Researcher: A lysine on one helix of the target, the protein component of bacterial ribonuclease P, sits among the light-chain loops of an antibody Fv, with the target's C-terminal tail nearby.

The target sequence is: MNKQYRVKRNEDIEAILKKKDSYSNKYFVVYKKENHEANNFRYAISVGKKIGNAVIRNKVKRQLRSAIDSILLPTSKMDVFVVAKKSILDISYAEMVKQLIYMFNKLNIENKGAKL

The starting Fv is: VH: EVQLQESGPSLVKPSQTLSLTCSVTGDSITSGYWSWIRKFPGNKLEYMGYINSSGSTRYHPSLKSRISITRDTSKNQYYLQLNSVTTEDTATYYCASLTRDVWGAGTTVTVSS VL: DIVLTQSPATLSVTPGDSVSLSCRASQSLSVFFHWYQQKSHESPRLLIKYIDTRESGIPSRFSGSGSGTDFTLSINSVETEDFGMYFCQQTNNFPFTFGGGTKLEIK

Predicted complex (target, then binder):
């Protein structure tokens, strides 16, 4: 669990949303905001109750955290907020990682997949 | 359509510097990652390093003391310099943009007395 | 460095045969694993990226699978144009590394 990459304060999450710099596909919405105060990449996740019961939501949260952790570049000064959609239940973990790379590239968020 | 083409000498003497040019058409080298990769006799591929959109480089650790990758954005070219070559540097050298899946045709360089 | 070990070194087959090529990594890889083809006198060509995603223009007879340290390229009903070298690559850690290759040749 890489807690150093977590956005902790609600006002920080609200600041990301107010920037309105986002992209949406079938599986999630990704919001971003450049953050010049932080030394590193930071993120938060939202998995709403419409996704499923608590067991399902906790599994999706764990998968999303692991997926973001696998592609992030620690020195990027970017705050990112990821909101899951119900269709995320229809894809494997590996597909989730590939879809996040696609979304990060679409938003010009530096990530491990962009270094090819 | 993006195209890459290597140019430079086919024969280099030991201890000299190998210098190659990659000419890029159809896209700007100020976007993305631009690589040098070589294939040794016996079909072993080695990723040598890259230059990215900001001009920053990263090199294979085994080559770090001898390699330099540079660019000239006005000519849309990037370059490989490999110092102090030995016969073990004999290979086909490719320039490539892996994210675009575009490779040059390759140029064979022999290091021999 | 991450070592990729390909097996077998050579596969001799008749067109129409189905084959599997193996690549094993010295440590676990996320999705940062790819397959390339290189025919005689040509540059390498990306076949499969991120374990199992076919590159645009690659025939559906090519498929990738695997996870962790074990990866497979499958060719269903080999065609004559498929003979050549196949390399795996990882981009999980720098330096990026390639496997030693598998030669697919006509029996």
């Amino acid at each position: 669990m890489n807690k150093q990459y977590r956005v902790k304060r609600n006002e920080d999450i609200e600041a990301i949303l107010k920037k309105k710099d986002s992209y949406s596909n079938k599986y999630f919405v990704v919001y971003k905001k450049e953050n010049h105060e932080a030394n590193n990449f930071r993120y938060a996740i939202s998995v709403g109750k419409k996704i499923g019961n608590a067991v399902i939501r906790n599994k999706v949260k764990r998968q999303l955290r692991s997926a973001i952790d696998s592609i992030l570049l620690p020195t990027s000064k970017m705050d990112v907020f990821v909101v899951a959609k119900k269709s995320i239940l229809d894809i494997s973990y590996a597909e989730m990682v590939k879809q996040l790379i696609y979304m990060f590239n679409k938003l010009n968020i530096e990530n491990k997949g962009a270094k090819l | 359509e993006v195209q890459l083409q290597e140019s430079g000498p086919s024969l280099v003497k030991p201890s000299q510097t190998l210098s190659l040019t990659c000419s890029v058409t159809g896209d700007s080298i100020t976007s993305g990652y631009w690589s040098w990769i070589r294939k040794f006799p016996g079909n072993k591929l080695e990723y040598m390093g890259y230059i990215n959109s900001s001009g920053s480089t990263r090199y294979h650790p085994s080559l770090k003391s001898r390699i330099s990758i540079t660019r000239d954005t006005s000519k849309n070219q990037y370059y490989l310099q490999l110092n102090s070559v030995t016969t073990e540097d004999t290979a086909t050298y490719y320039c490539a943009s892996l994210t675009r899946d575009v490779w040059g045709a390759g140029t064979t360089v022999t290091v021999s007395s | 460095d991450i070592v990729l070990t390909q097996s077998p070194a050579t596969l001799s087959v008749t067109p129409g045969d189905s084959v599997s090529l193996s690549c094993r990594a010295s440590q676990s890889l996320s999705v940062f694993f790819h397959w390339y083809q290189q025919k005689s006198h040509e540059s390498p060509r990306l076949l499969i990226k991120y374990i199992d995603t076919r590159e645009s223009g690659i025939p559906s007879r090519f498929s990738g699978s695997g996870s962790g340290t074990d990866f497979t390229l499958s060719i269903n009903s080999v065609e004559t144009e498929d003979f050549g070298m196949y390399f795996c690559q990882q981009t999980n850690n720098f330096p990026f590394t390639f496997g030693g290759g598998t030669k697919l040749e006509i029996k």

Modeller: That lysine is K98. Binder residues carry VH or VL, residues without a chain label are the target's, and numbering is sequential along each chain. Every structure and every verdict on binding here is computed, not measured.

Researcher: The first trial makes VL V31I, Y50T and F96Y. VL V31 rests on A94, V97 and K98, VL Y50 lies against K98 and I101, and VL F96 grazes K115. What is the predicted effect on binding?

Modeller: Negative, and strongly so. No reliable pose emerges. Losing the ring against the helix may matter, but the mutations cannot be separated. The starting design remains the parent, the best design so far.

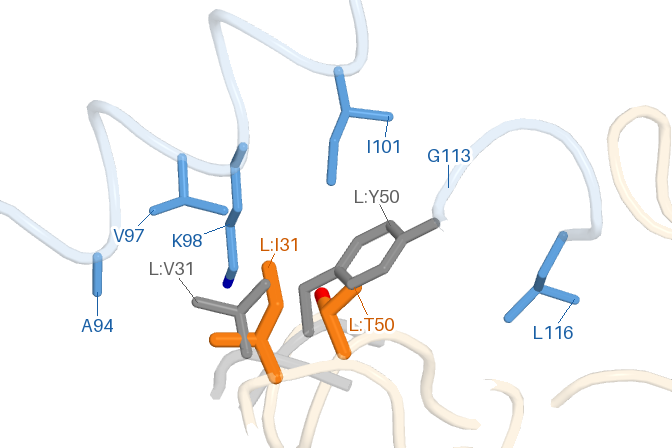
VL V31I and Y50T near V97, K98 and I101, with old side chains gray, new ones orange and target residues blue. Each close-up shows one of several predicted models, with close polar atoms joined by dashes; the description keeps to bonds found in a majority of the models.

Researcher: Next come VL V31Q, T53P and N92Y. The valine sits on the helix, VL T53 hydrogen-bonds to K98, and VL N92 makes a backbone hydrogen bond to K112. Is this predicted to bind better than the parent?

Modeller: No, it is a far poorer predicted binder, with no dependable pose. Proline lacks the hydroxyl that reaches K98 and may distort the loop.

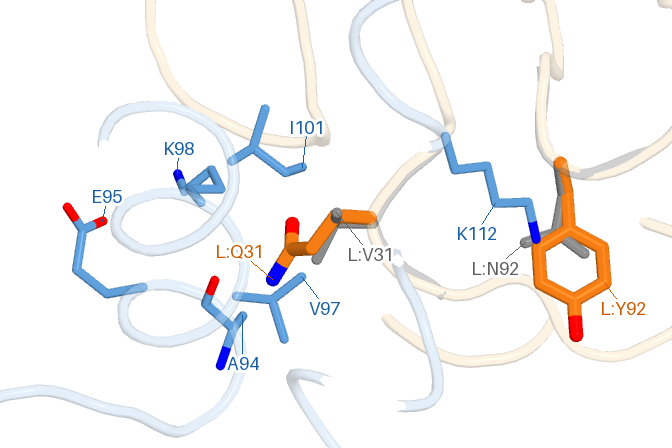
VL V31Q and N92Y laid onto the parent's pose, near V97, K98 and K112.

Researcher: Are VH T99S, VL V31L and VL H34Y likely to hurt? VH T99 brushes A114 and L116, VL V31 covers A94, V97 and K98, and VL H34 just reaches L116.

Modeller: Yes, they are predicted to hurt. VH S99 forms a backbone hydrogen bond with K115 and VL Y34 leans on that lysine, but VL L31 loses A94. The compact valine may fit the helix better.

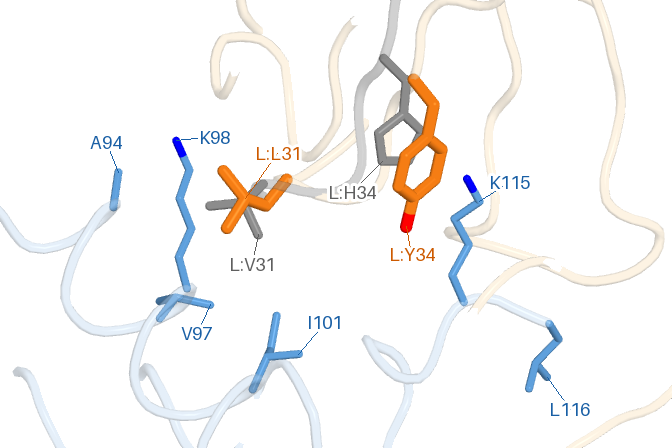
VL V31L and H34Y with A94, V97, K98, K115 and L116.

Researcher: VL F32 lies against I101 and K112. What is the effect of VL F32L alone?

Modeller: Positive in the prediction, so it becomes the parent. The pose shifts, and the leucine meets I71 and K112. VH Y50 gains L73 and a hydrogen bond to T75, while VH N52 bonds to the T75 backbone. The smaller side chain probably lets the Fv settle differently, bringing VH into play.

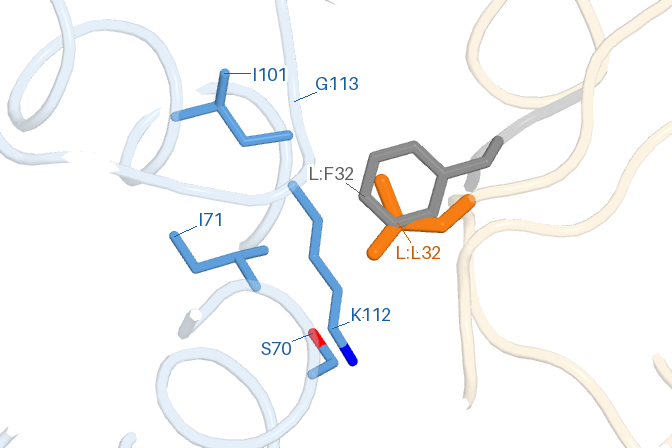
VL F32L with I71, I101 and K112.

Researcher: Now take VH S31M, N52F and L98Y. The serine has no stable contact, the asparagine hydrogen-bonds to T75 and E110, and the leucine skims A114. Is this version the better binder?

Modeller: Yes, it is predicted to be, and all three mutations carry forward. The pose moves again, giving up contacts at L73 and T75. VH M31 meets N108, VH F52 covers N108 and E110, and VH Y98 lies along the tail, hydrogen-bonding to N105 and the G113 backbone. VH G32 gains N108, and VH Y33 gains E110 and N111. A broader hold on the tail may explain it, though no mutation earns sole credit.

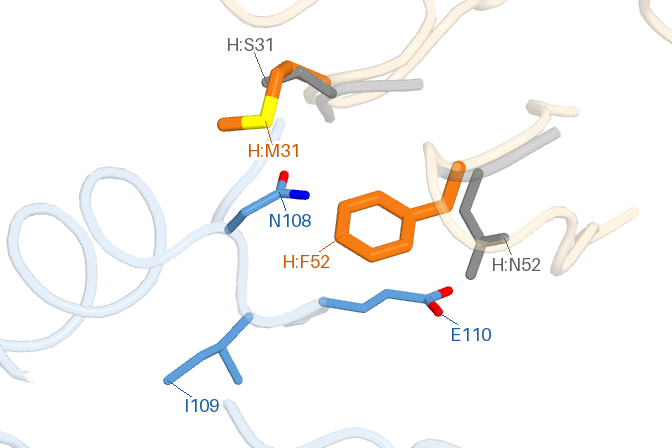
VH N52F and S31M near N108, I109 and E110, with the old binder laid onto the new pose.

Researcher: VH F52N and Y98L revert the rings lying on N108 and E110 and along the tail. With them comes VL T53I, where threonine now only grazes K98. Is that likely to hurt?

Modeller: Yes, predicted binding falls sharply, and no trustworthy pose remains. Removing both rings may loosen the tail, and isoleucine offers K98 no polar partner.

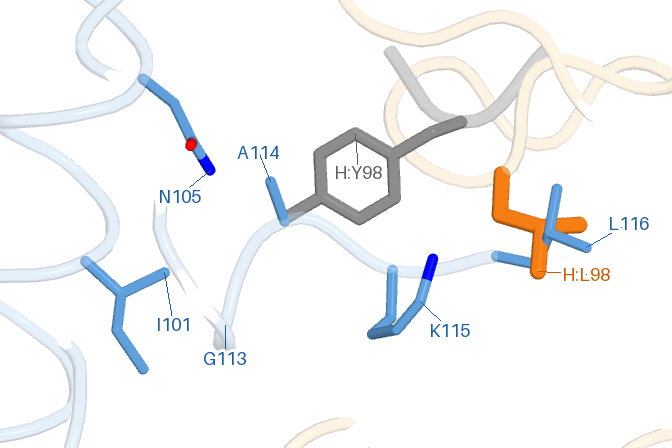
VH Y98L laid onto the parent's pose, near N105, G113, A114 and K115.

Researcher: What is the effect of VH Y33R, VH F52K and VL Q89R? VH Y33 touches E110, A114 and the N111 backbone, VH F52 covers N108 and E110, and VL Q89 brushes L116.

Modeller: Strongly negative, by prediction, with no settled pose. Despite the acidic E110, the tail carries K112 and K115, so trading rings for positive charge plausibly costs packing and adds repulsion.

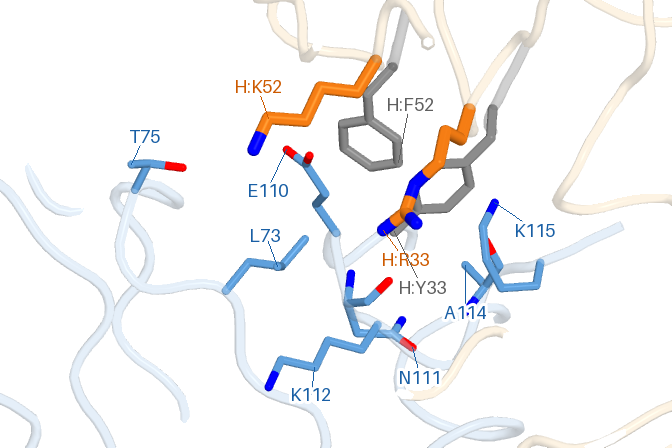
VH Y33R and F52K laid onto the parent's pose, near E110, N111, K112 and K115.

Researcher: VH Y50 lies against E110 and hydrogen-bonds to it. Does VH Y50K make a better binder?

Modeller: No, a much poorer one is predicted, and it cannot be placed with confidence. Lysine could in principle pair with glutamate, but it apparently cannot replace the tyrosine's flat surface and hydroxyl.

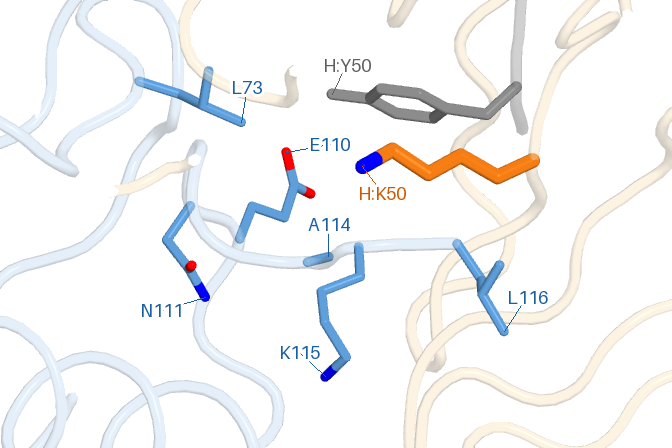
VH Y50K with L73, E110, K115 and L116.

Researcher: VL F96 has no lasting contact in this parent. Is VL F96D likely to hurt?

Modeller: No, the predicted interaction stays about the same, so the parent stands. The aspartate forms a salt bridge with K115, VL K49 reaches L116 and VL T53 bonds to K98, while VH Y98 loses A114. The cost of stripping water from the charges may cancel the bridge's benefit.

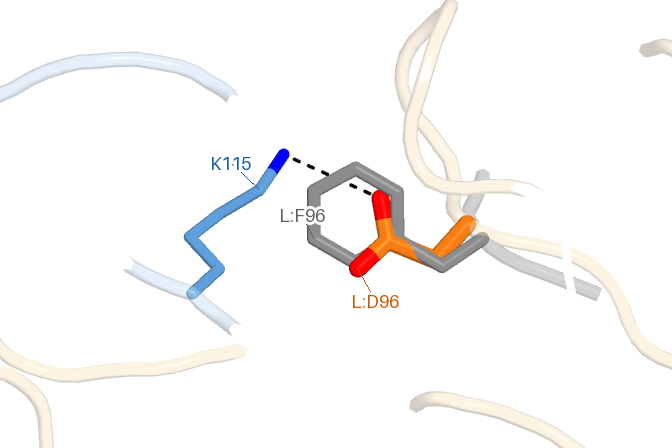
VL F96D with K115.

Researcher: Consider VH F52R, VH Y98N and VL T91S. The phenylalanine covers N108 and E110, the tyrosine holds N105 and G113 through K115, and the threonine skims K112 and K115. What is the effect?

Modeller: Negative, by a wide predicted margin. VH R52 turns to L73 and T75, while VH N98 and VL S91 hardly reach the tail. VH S53 gains a bond to E110, but VH M31 and G32 let go of N108, and VH Y33 of E110. That retreat probably explains the loss, whichever mutation drives it.

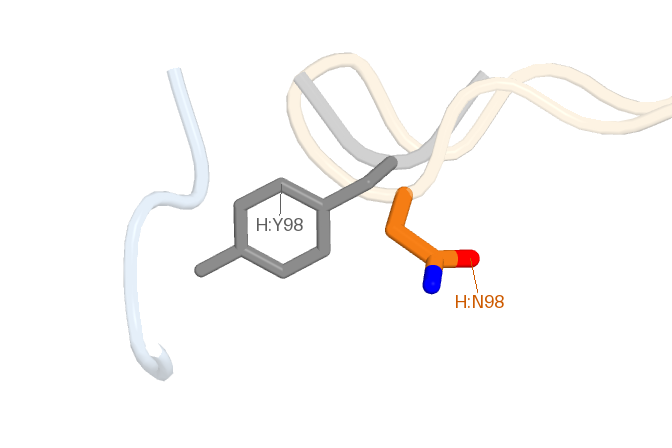
VH Y98N with the old binder laid onto the new pose and no target residue close enough to draw.

Researcher: VL D52 forms a salt bridge with K98. Is the VL D52E version better than the parent?

Modeller: No, it is a poorer binder in the model. The glutamate finds no stable partner and VL V31 loses A94, although VH F52 gains I109 and VL T53 bonds to K98. The charge is unchanged, so the extra methylene probably misplaces the carboxylate.

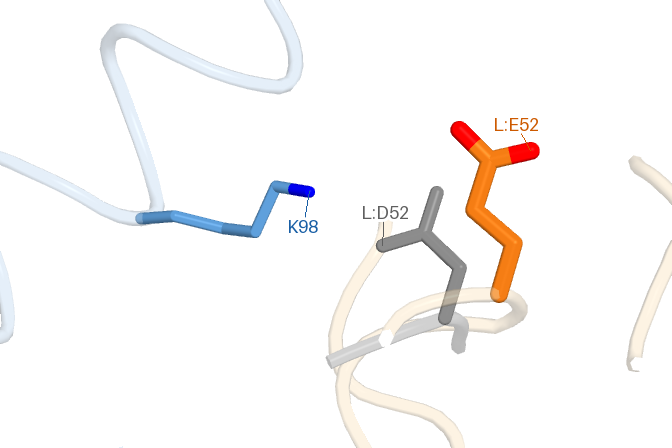
VL D52E with K98.

Researcher: Would VH F52W, VL V31Y and VL Y50G hurt? VH F52 sits on N108 and E110, and VL V31 on the helix. VL Y50 contacts K98 and I101 and bonds to the G113 backbone.

Modeller: Yes, the expected damage is large, and the pose is unresolved. Glycine removes a ring spanning helix and tail, while the enlarged side chains may crowd their sites.

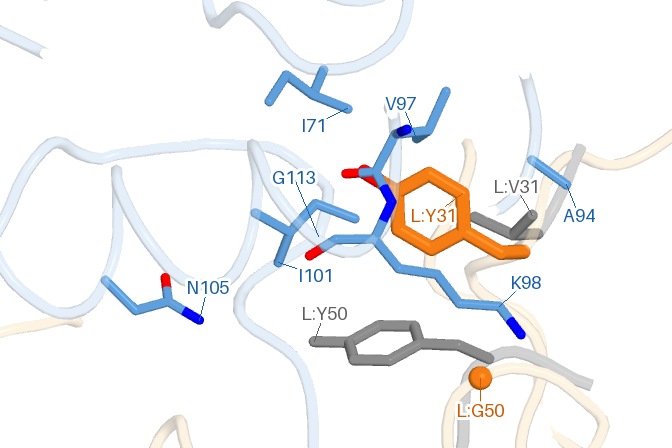
VL V31Y and Y50G laid onto the parent's pose, near V97, K98, I101 and G113.

Researcher: What is the effect of VH S53Y, R58Y and Y98L? The serine hydrogen-bonds to N108, the arginine grazes L73 and E110, and the tyrosine bonds to N105 and G113.

Modeller: Negative, as modelled. VH Y53 rests on N108 without the hydrogen bond, VH Y58 finds no steady partner, and VH L98 touches K115 and L116. VL T53 gains a bond to K98, but VH G32 and F52 lose N108, so a looser hold there is a plausible cause.

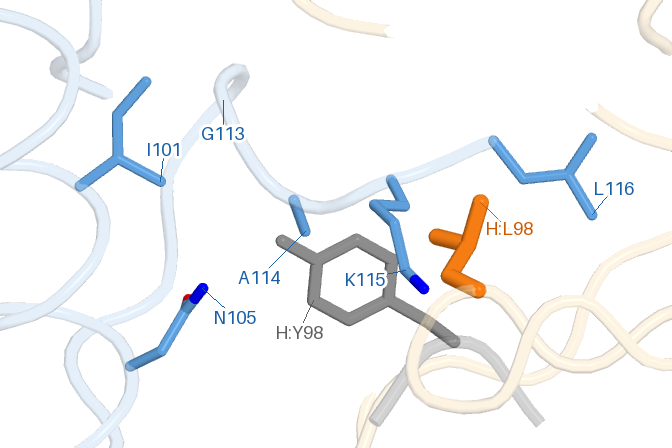
VH Y98L with N105, G113, K115 and L116.

Researcher: Next are VH Y98Q, VL Y50F and VL F96G. Both tyrosines bond to the G113 backbone and also touch the helix, while VL F96 has no regular contact. Is this a better binder?

Modeller: No, the predictions are on par, and the parent stays. VH Q98 bonds to the backbone of K115 and L116, VL F50 keeps K98 and I101, and VL G96 remains unengaged. This suggests that the ring at VL 50 matters more than its hydroxyl, and that VH 98 need not be aromatic.

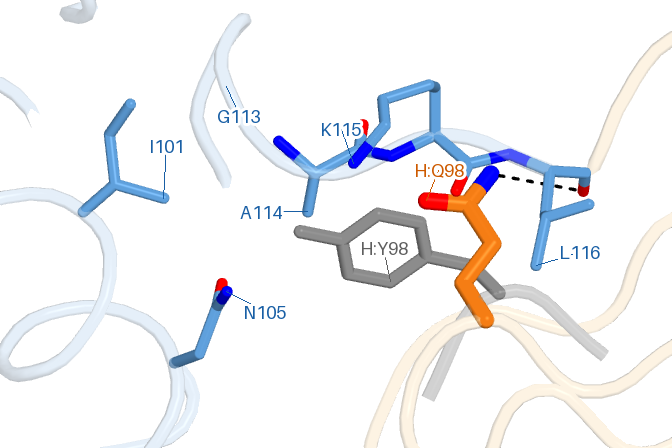
VH Y98Q with N105, G113, K115 and L116.

Researcher: Are VH G32L, VH S56H and VL Y50R likely to hurt? The glycine's backbone bonds to N108, the serine bonds to E110, and the tyrosine spans K98, I101 and G113.

Modeller: Yes, computed binding weakens. VH L32 keeps its backbone bond and adds packing on N105 and N108, but VH H56 only brushes T75 and E110. VL R50 keeps K98 and bonds to the L116 backbone, leaving I101 and G113. Those losses may outweigh the gains, which include VL L32 on I101 and VL K49 on L116.

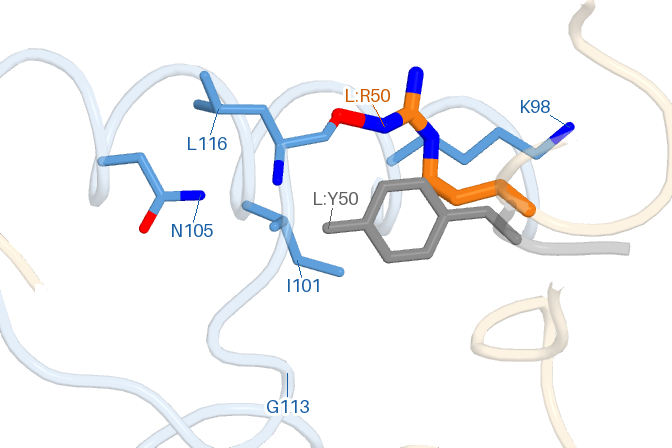
VL Y50R with K98, I101, G113 and L116.

Researcher: Take VH Y98N, VL T53D and VL F96P. The tyrosine holds N105 and G113 through K115, the threonine just reaches K98, and the phenylalanine has no stable contact. What is the effect?

Modeller: Positive in the prediction, and this becomes the parent. VL D53 forms a salt bridge with K98. VH N98 and VL P96 close around L116, joined by VH Y33 and Y50, while VL Q89 bonds to its backbone. The charge pairing and the enclosure of L116 may both help. VH Y98N also appears in an earlier losing trial, so it cannot be credited alone.

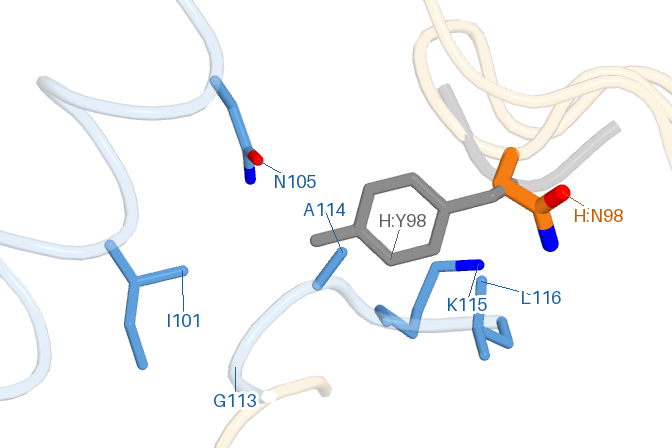
VH Y98N with N105, G113, K115 and L116.

Researcher: VH Y33 now lies against E110, A114 and L116 and bonds to the N111 backbone. Is VH Y33I a better binder than the parent?

Modeller: No, it is predicted to be poorer. Isoleucine keeps only L116, although VH N98 gains K115. It seems to lack the reach and the hydroxyl needed to span the tail.

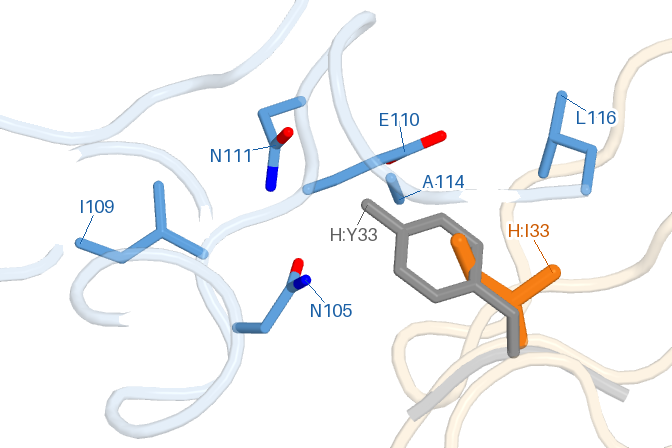
VH Y33I with E110, N111, A114 and L116.

Researcher: Which design is best overall?

Modeller: The one carrying VH S31M, N52F and L98N with VL F32L, T53D and F96P. It is predicted to bind far better than the start, and its interface is modelled with confidence.

Its sequence is: VH: EVQLQESGPSLVKPSQTLSLTCSVTGDSITMGYWSWIRKFPGNKLEYMGYIFSSGSTRYHPSLKSRISITRDTSKNQYYLQLNSVTTEDTATYYCASNTRDVWGAGTTVTVSS VL: DIVLTQSPATLSVTPGDSVSLSCRASQSLSVLFHWYQQKSHESPRLLIKYIDDRESGIPSRFSGSGSGTDFTLSINSVETEDFGMYFCQQTNNFPPTFGGGTKLEIK

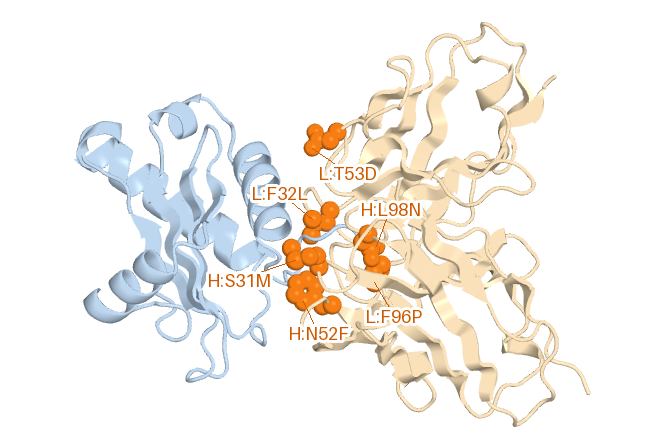
The whole final complex, with the target pale blue, the binder pale orange and side chains that differ from the start as orange spheres.

Researcher: What does this target want from a binder?

Modeller: At the helix, the predictions favor short acids beside K98: aspartate at VL 52, where glutamate does worse, and probably at VL 53. They also favor a compact valine at VL 31 and a ring at VL 50 against K98 and I101, though both inferences rest on combined mutations. Leucine does better than phenylalanine at VL 32.

Along the tail, they favor tyrosines at VH 33 and VH 50, each supported by a single mutation. In the best design, VH M31 and F52 cover N108, and the small VH G32, S53 and S56 supply hydrogen bonds to N108 or E110. VH 98 and VL 96 tolerate several side chains, with asparagine and proline helping to enclose L116.

The predictions argue against stripping the rings that meet E110 or I101, enlarging VL 31, or adding lysine or arginine against this lysine-rich site. Even a new salt bridge, like the one to K115, need not improve predicted binding.